# Designing a nanobody against Cas6

The target was Cas6 from Heimdallarchaeum, a CRISPR-associated endoribonuclease, and the sequence used may represent one domain of the protein. The site combined a helical surface with neighbouring strands.

Target sequence: MRLKIFVEKVTDGPLNFNYQHWLASAILRKISESKKEVSQRLHRKTKFKYYNFSNLIIEKKQVSKKGLYFKEAFFYFVSIDNDFLDGLATGVFKDLKFHLGAQQFIVKRIKVEDNEDIKSECTLRTLSPVYTKTLRKNKEGKLKPYDLTPKDLKFNENLHRNLLERYYRYYGRKPKQDFFEITKIHTLKLMRVLIKNSYRRCTLMTFDVQAGKELLEFAYNTGLGEKTGLGFGCIEVVE

Starting nanobody (VHH) sequence: EVQLVESGGGLVQAGGSLRLSCVASGITIGNNPLAWYRQPPGNERDWVATIIQDRANYADSVKGRFTVSRDNAKNTLYLQMNSLEPEDTATYYCWDLEYGIWGQGTLVTVSS

All structures and outcomes here came from computation, and no affinity was measured. Residues are numbered sequentially along each chain, without an antibody numbering scheme.

In the starting model, the target's helical surface presented Asn82, Asp86, Thr90, Phe93 and Lys94, while its strands supplied Met1, Ile110, Lys111 and Val112. The binder met them with its three variable loops, CDR1, CDR2 and CDR3, and with framework residues Tyr37 and Trp47. A script chose the replacements, and each trial was built on and compared with the best design so far.

## CDR2 and the edge of CDR3

Trial 1 made the replacement N57D in CDR2, where the binder's Asn57 had formed a hydrogen bond with target Lys35. Predicted binding was essentially unchanged, and the starting design stayed. Asp57 formed a salt bridge with Lys35 and a hydrogen bond with target Thr90, while binder Pro33 lost contact with target Val112. The new charge pair may have only repaid the cost of shedding water.

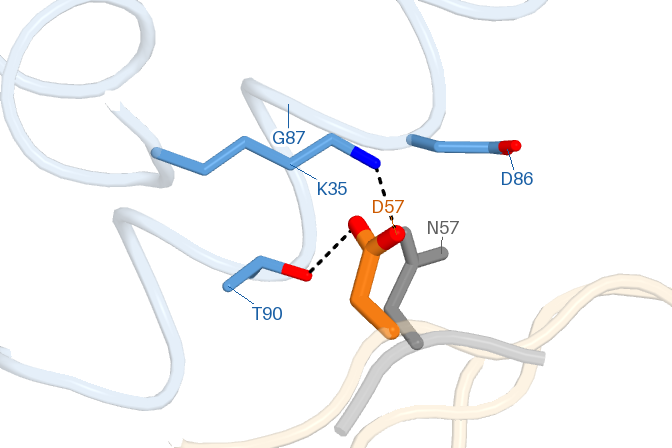
N57D beside target Lys35, Asp86 and Thr90, with the old side chain gray, the new one orange and target residues blue. Here and below, any dashes link polar atoms that lie close in one sampled model; the text follows the consensus of the predictions, so the two can differ.

Trial 2 combined I52L in CDR2 with E98A in CDR3. Ile52 had rested against target Asp86, and Glu98 against target Lys111. The modelled interface improved, and both replacements were carried forward. Leu52 reached target Leu85 as well as Asp86, and the backbone of Ala98 hydrogen-bonded to that of target Ile110. Better hydrophobic contact or a closer approach to the strand could explain the gain, but the two were not tested separately.

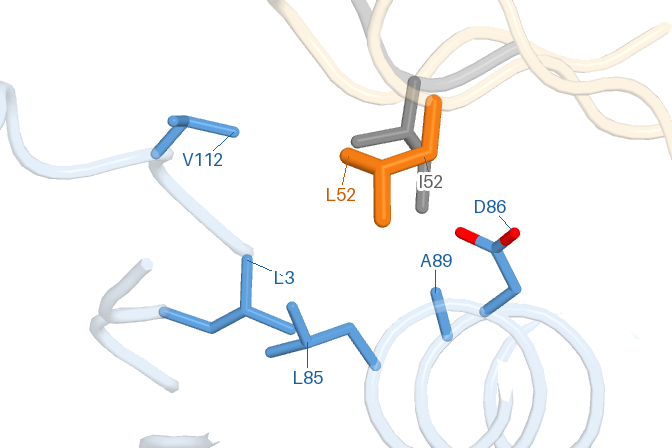
I52L among target Leu3, Leu85, Asp86, Ala89 and Val112.

Trial 3 introduced A98Y at the alanine whose backbone bonded to target Ile110. Predicted binding was weaker, so alanine remained. Tyr98 lay against target Lys111, as glutamate had, and its backbone bond was absent. A larger side chain may have held this part of the loop away from the strand.

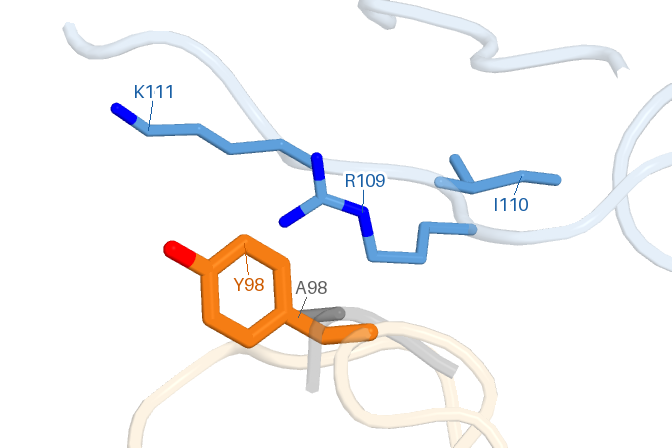
A98Y alongside target Arg109, Ile110 and Lys111.

## Around target Phe93 and the adjacent strand

Trial 4 paired T50D in CDR2 with Y99R in CDR3. Thr50 had contacted target Phe93, whereas Tyr99 had only grazed target Arg109. The pair was predicted to be harmless but offered no clear gain, and it was not kept. Asp50 still met Phe93 and added contact and a hydrogen bond with target Thr90, while Arg99 stayed peripheral. Binder Asn32 and Asn57 also gained hydrogen bonds to the target. As in trial 1, the added polar contacts may have merely replaced bonds to water.

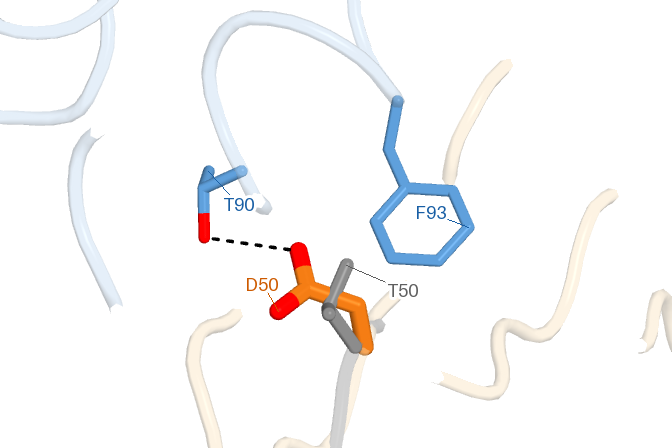
T50D next to target Thr90 and Phe93.

In trial 5, A35L changed a CDR1 alanine that sat against target Phe93. The modelled interface deteriorated, and Ala35 was retained. Leu35 touched the ring too, but binder Tyr37 and Trp95 no longer packed against it. The small alanine probably left room for these aromatic neighbours to gather around Phe93.

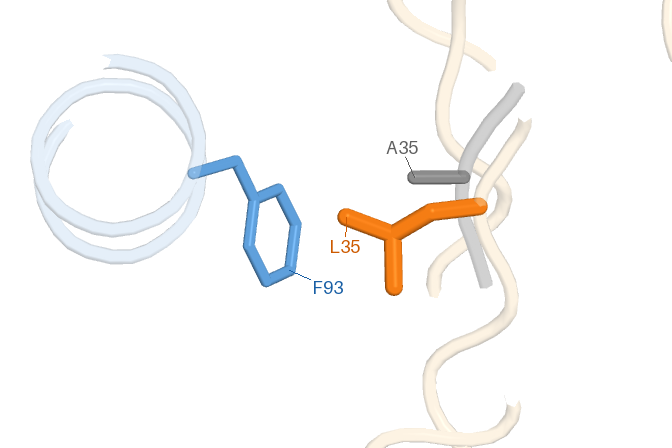
A35L beside target Phe93.

Trial 6 returned to CDR3 with A98F, again replacing the alanine bonded to the backbone of target Ile110. By the model, this variant was less likely to bind, and it was set aside. Phe98 traded that bond for contact with target Lys111. Elsewhere, binder Asn32 gained a hydrogen bond to the backbone of target Val112, and binder Lys63 approached the similarly charged target Lys35. The resemblance to trial 3 suggested that bulk, more than tyrosine's hydroxyl, was the difficulty.

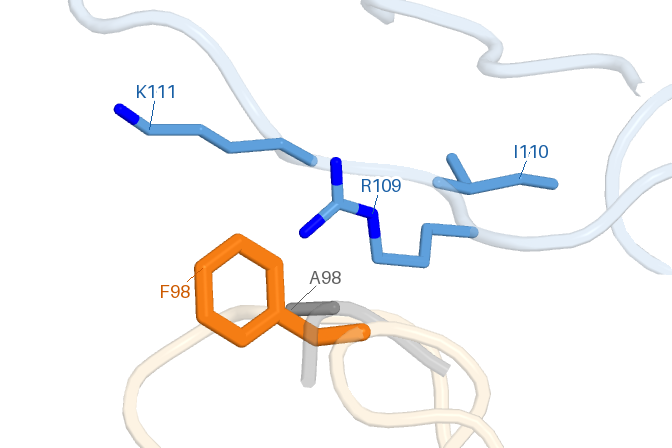
A98F alongside target Arg109, Ile110 and Lys111.

## The CDR2 face, from target Lys35 to Asp86

Trial 7 made L34M in CDR1 and N57T in CDR2. Leu34 had only brushed target Phe93, while Asn57 had touched and hydrogen-bonded to target Lys35. Predicted binding was stronger, and this became the best design so far. Met34 remained marginal to the interface, Thr57 kept the Lys35 contact without the hydrogen bond, and binder Thr50 gained contact with target Thr90. A subtle change in seating was possible, but the contacts did not reveal which replacement mattered.

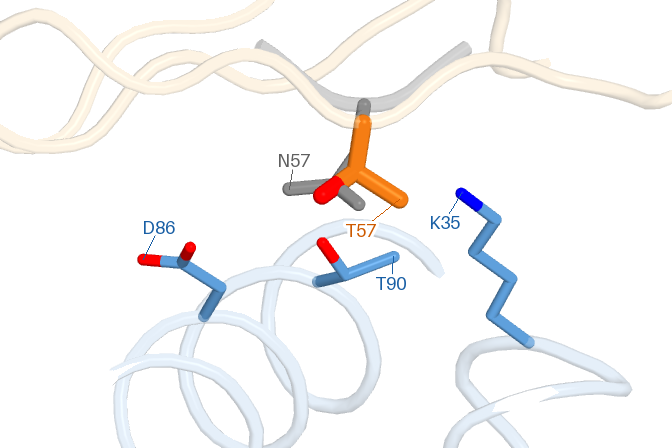
N57T near target Lys35, Asp86 and Thr90.

Trial 8 combined L52Y with A98I. In the best design so far, Leu52 lay against target Leu85, and Ala98 now only skimmed target Arg109, Ile110 and Lys111. Predicted binding was greatly reduced, and neither replacement was kept. The model could not place the binder reliably, so no new contacts could be read. Both side chains had grown, which made crowding plausible at either position.

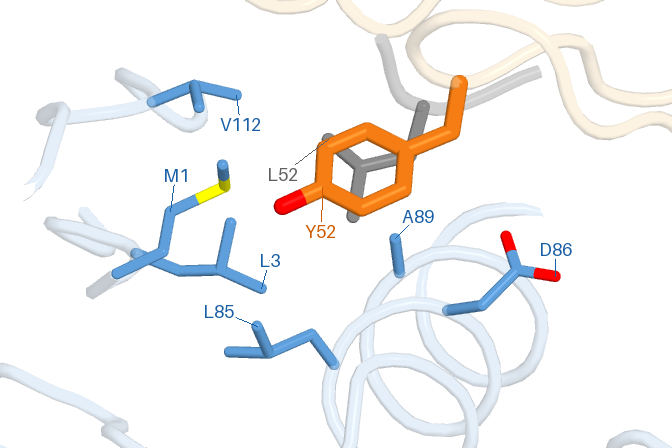
L52Y with target Met1, Leu3, Leu85, Asp86, Ala89 and Val112.

Trial 9 tested R55Y in CDR2. Arg55 had lain against target Asn82 and Asp86, forming a hydrogen bond with the first and a salt bridge with the second. The modelled interface deteriorated sharply, so arginine stayed. Tyr55 preserved both contacts and the hydrogen bond, but could not supply a positive charge. Binder Thr50 lost target Thr90, and new contacts with target Val112 did not compensate. The missing salt bridge was the likeliest cause.

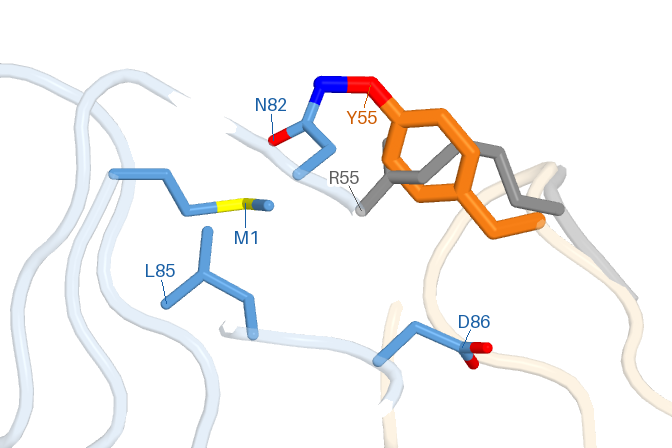
R55Y with target Met1, Asn82, Leu85 and Asp86.

## Where the target's helix and strands meet

Trial 10 joined P33Q in CDR1 to L97Y in CDR3. Pro33 and Leu97 had both contacted target Phe93 and Ile110. Leu97 also touched target Arg109 and by now made the backbone hydrogen bond to Ile110. The pair was predicted to be very harmful and was dropped. No dependable arrangement of the complex emerged. Larger, more polar side chains may have fitted this hydrophobic patch poorly, although the blame could not be divided between them.

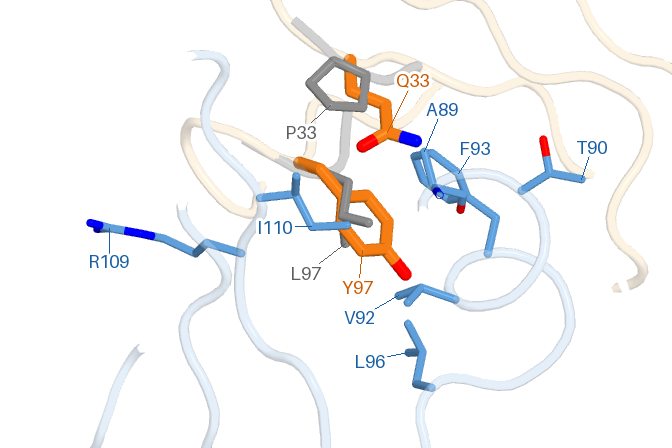
L97Y and P33Q with target Val92, Phe93, Leu96, Arg109 and Ile110.

Trial 11 made L52V and L97F, replacing the leucine against target Leu85 and the leucine against target Phe93, Arg109 and Ile110. Predicted binding was weaker, and both leucines stayed. Phe97 kept the old contacts and backbone bond while also reaching target Val92, Leu96 and Val107. The shorter Val52 lost Leu85 and made only glancing contacts, and binder Thr50 lost target Thr90. Looser CDR2 packing may have outweighed any benefit from the ring, or the ring itself may have shifted the binder.

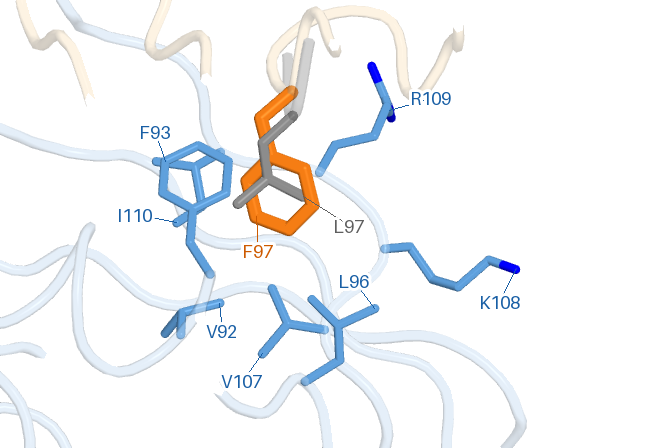
L97F among target Val92, Phe93, Leu96, Val107, Arg109 and Ile110.

In trial 12, R55L replaced the arginine that bonded to target Asn82 and Asp86. The variant was much less likely to bind, by the model, and was discarded. Leu55 touched both residues but formed neither the hydrogen bond nor the salt bridge, and binder Asn31 lost contact with target Val112. Together with trial 9, this suggested that filling the space was insufficient without a charge to pair with Asp86.

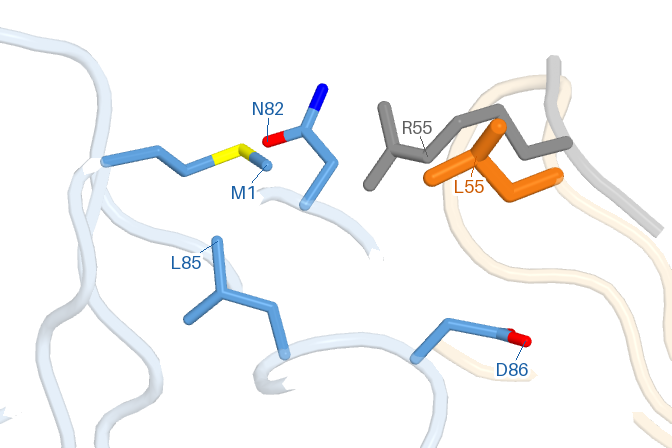
R55L with target Met1, Asn82, Leu85 and Asp86.

## CDR1 and CDR2 along the helix

Trial 13 combined P33S with M34L, which restored the original leucine. Pro33 had rested on target Phe93 and Ile110, while Met34 had scarcely reached Phe93. Predicted binding was far weaker, so Pro33 and Met34 remained. Ser33 only grazed target Ile110 and Val112, and Leu34 had no consistent target contact. Binder Ala35 and Tyr37 lost their packing against Phe93, although binder Trp47 gained some. Losing proline's rigid, nonpolar ring may have rearranged this cluster, but the serine was not tested alone.

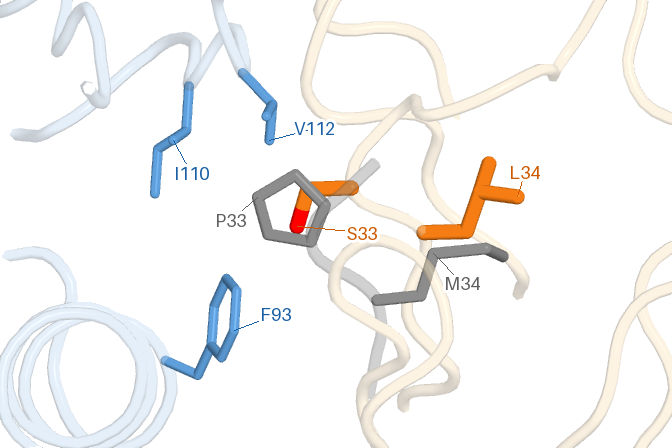
P33S and M34L near target Phe93, Ile110 and Val112.

Trial 14 made the single replacement P33R, at the same proline against target Phe93 and Ile110. It was predicted to be very harmful and was not adopted. The model found no trustworthy placement for the binder, leaving the new contacts unknown. A long, charged side chain probably could not be accommodated where compact proline had met a hydrophobic surface.

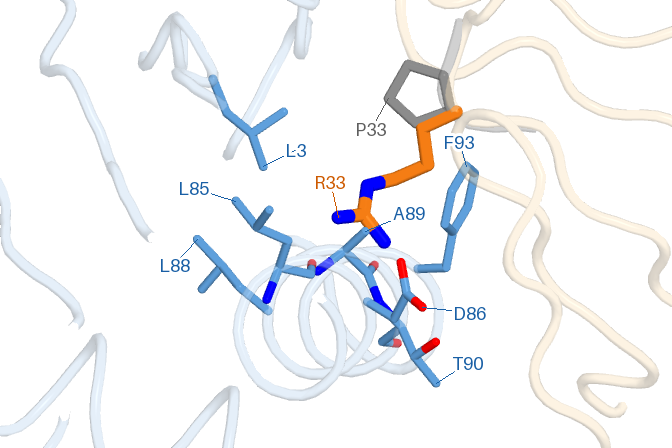
P33R, laid onto the earlier design's pose, with target Leu85, Asp86, Ala89, Thr90 and Phe93.

Trial 15 paired L52D with R55F. Leu52 had contacted target Leu85, and Arg55 had bonded to target Asn82 and Asp86. Predicted binding was again greatly reduced, and the pair was rejected. The complex was too uncertain for its contacts to be interpreted. On chemical grounds, adding a negative charge near Asp86 while removing its positive partner could have made this face repulsive.

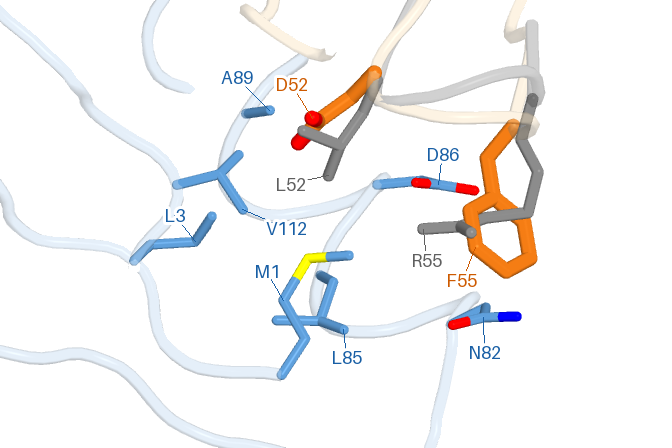
L52D and R55F, laid onto the earlier design's pose, with target Met1, Asn82, Leu85 and Asp86.

## CDR3 and the strand around target Lys108

Trial 16 introduced G100N in CDR3, where Gly100 had made only faint contact with target Lys108. The modelled interface improved, and the replacement was carried forward. Asn100 lay against Lys108 and hydrogen-bonded to its backbone. This added attachment to the strand apparently outweighed the loss of packing between binder Asn31 and target Val112, and between binder Tyr37 and target Phe93.

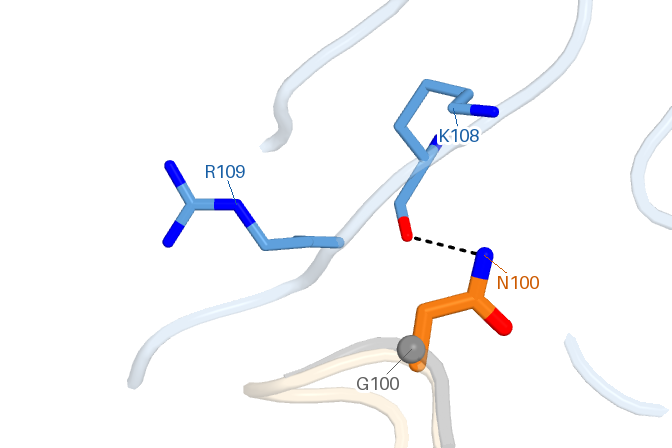
G100N beside target Lys108 and Arg109.

Trial 17 tested L97R. Leu97 had touched target Phe93, Arg109 and Ile110, with a backbone hydrogen bond to Ile110. Predicted binding was much weaker, and leucine was retained. Arg97 kept that bond, contacted target Phe93, Leu96 and Ile110, and added hydrogen bonds to the backbone of target Val107 and Lys108. However, binder Asn100 lost its own bond to Lys108. Arginine probably paid a price for bringing charge into a hydrophobic patch, and it may also have competed with Asn100.

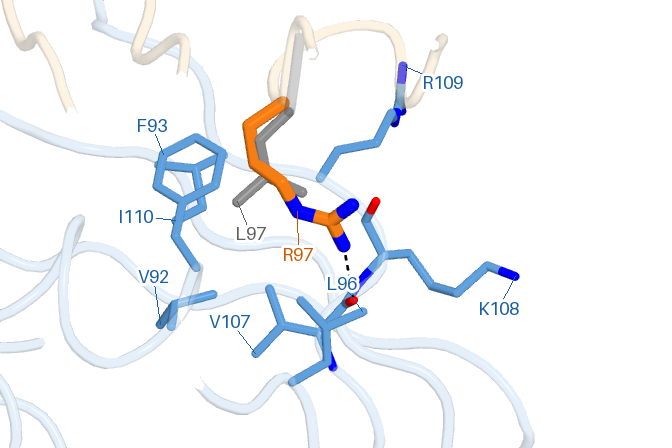
L97R among target Phe93, Leu96, Val107, Lys108 and Ile110.

## The interface as a whole

The best design overall came from trial 16 and carried L34M, I52L, N57T, E98A and G100N. Its predicted binding was much stronger than that of the starting design, and its interface was modelled with confidence.

Final nanobody sequence: EVQLVESGGGLVQAGGSLRLSCVASGITIGNNPMAWYRQPPGNERDWVATILQDRATYADSVKGRFTVSRDNAKNTLYLQMNSLEPEDTATYYCWDLAYNIWGQGTLVTVSS

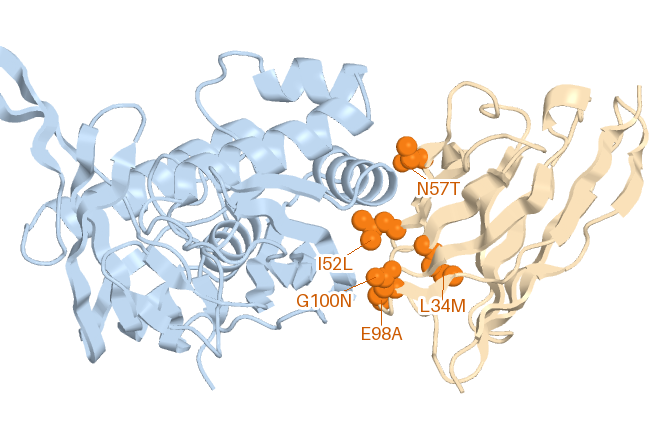
The whole final complex, with the target pale blue, the binder pale orange and the side chains that differ from the start as orange spheres.

The predictions favored a closely fitted, largely nonpolar surround for target Phe93, formed by binder Pro33, Ala35, Thr50, Trp95 and Leu97. Binder Tyr37 bonded to the backbone of Phe93, and binder Trp47 covered target Thr90 and Lys94, though neither was varied. Single replacements supported keeping compact proline at binder position 33, small alanine at 35 and hydrophobic leucine at 97.

Along the helix, the model favored positively charged Arg55 opposite target Asp86. Binder Leu52 against target Met1 and Leu85 also appeared suitable, but it was judged only in paired replacements, as were Met34 and Thr57. Along the strand, the preferred design used hydrogen bonds to the target's backbone, from binder Leu97 to Ile110 and from binder Asn100 to Lys108, with a small residue at position 98.

The changes to avoid in the binder, by these predictions, were arginine at 33 or 97, added bulk at 35, aromatic rings at 98 and loss of the positive charge at 55. Extra contacts alone were an unreliable guide: the model appeared to favor them when they left the fit around target Phe93 largely intact and preserved the salt bridge to target Asp86.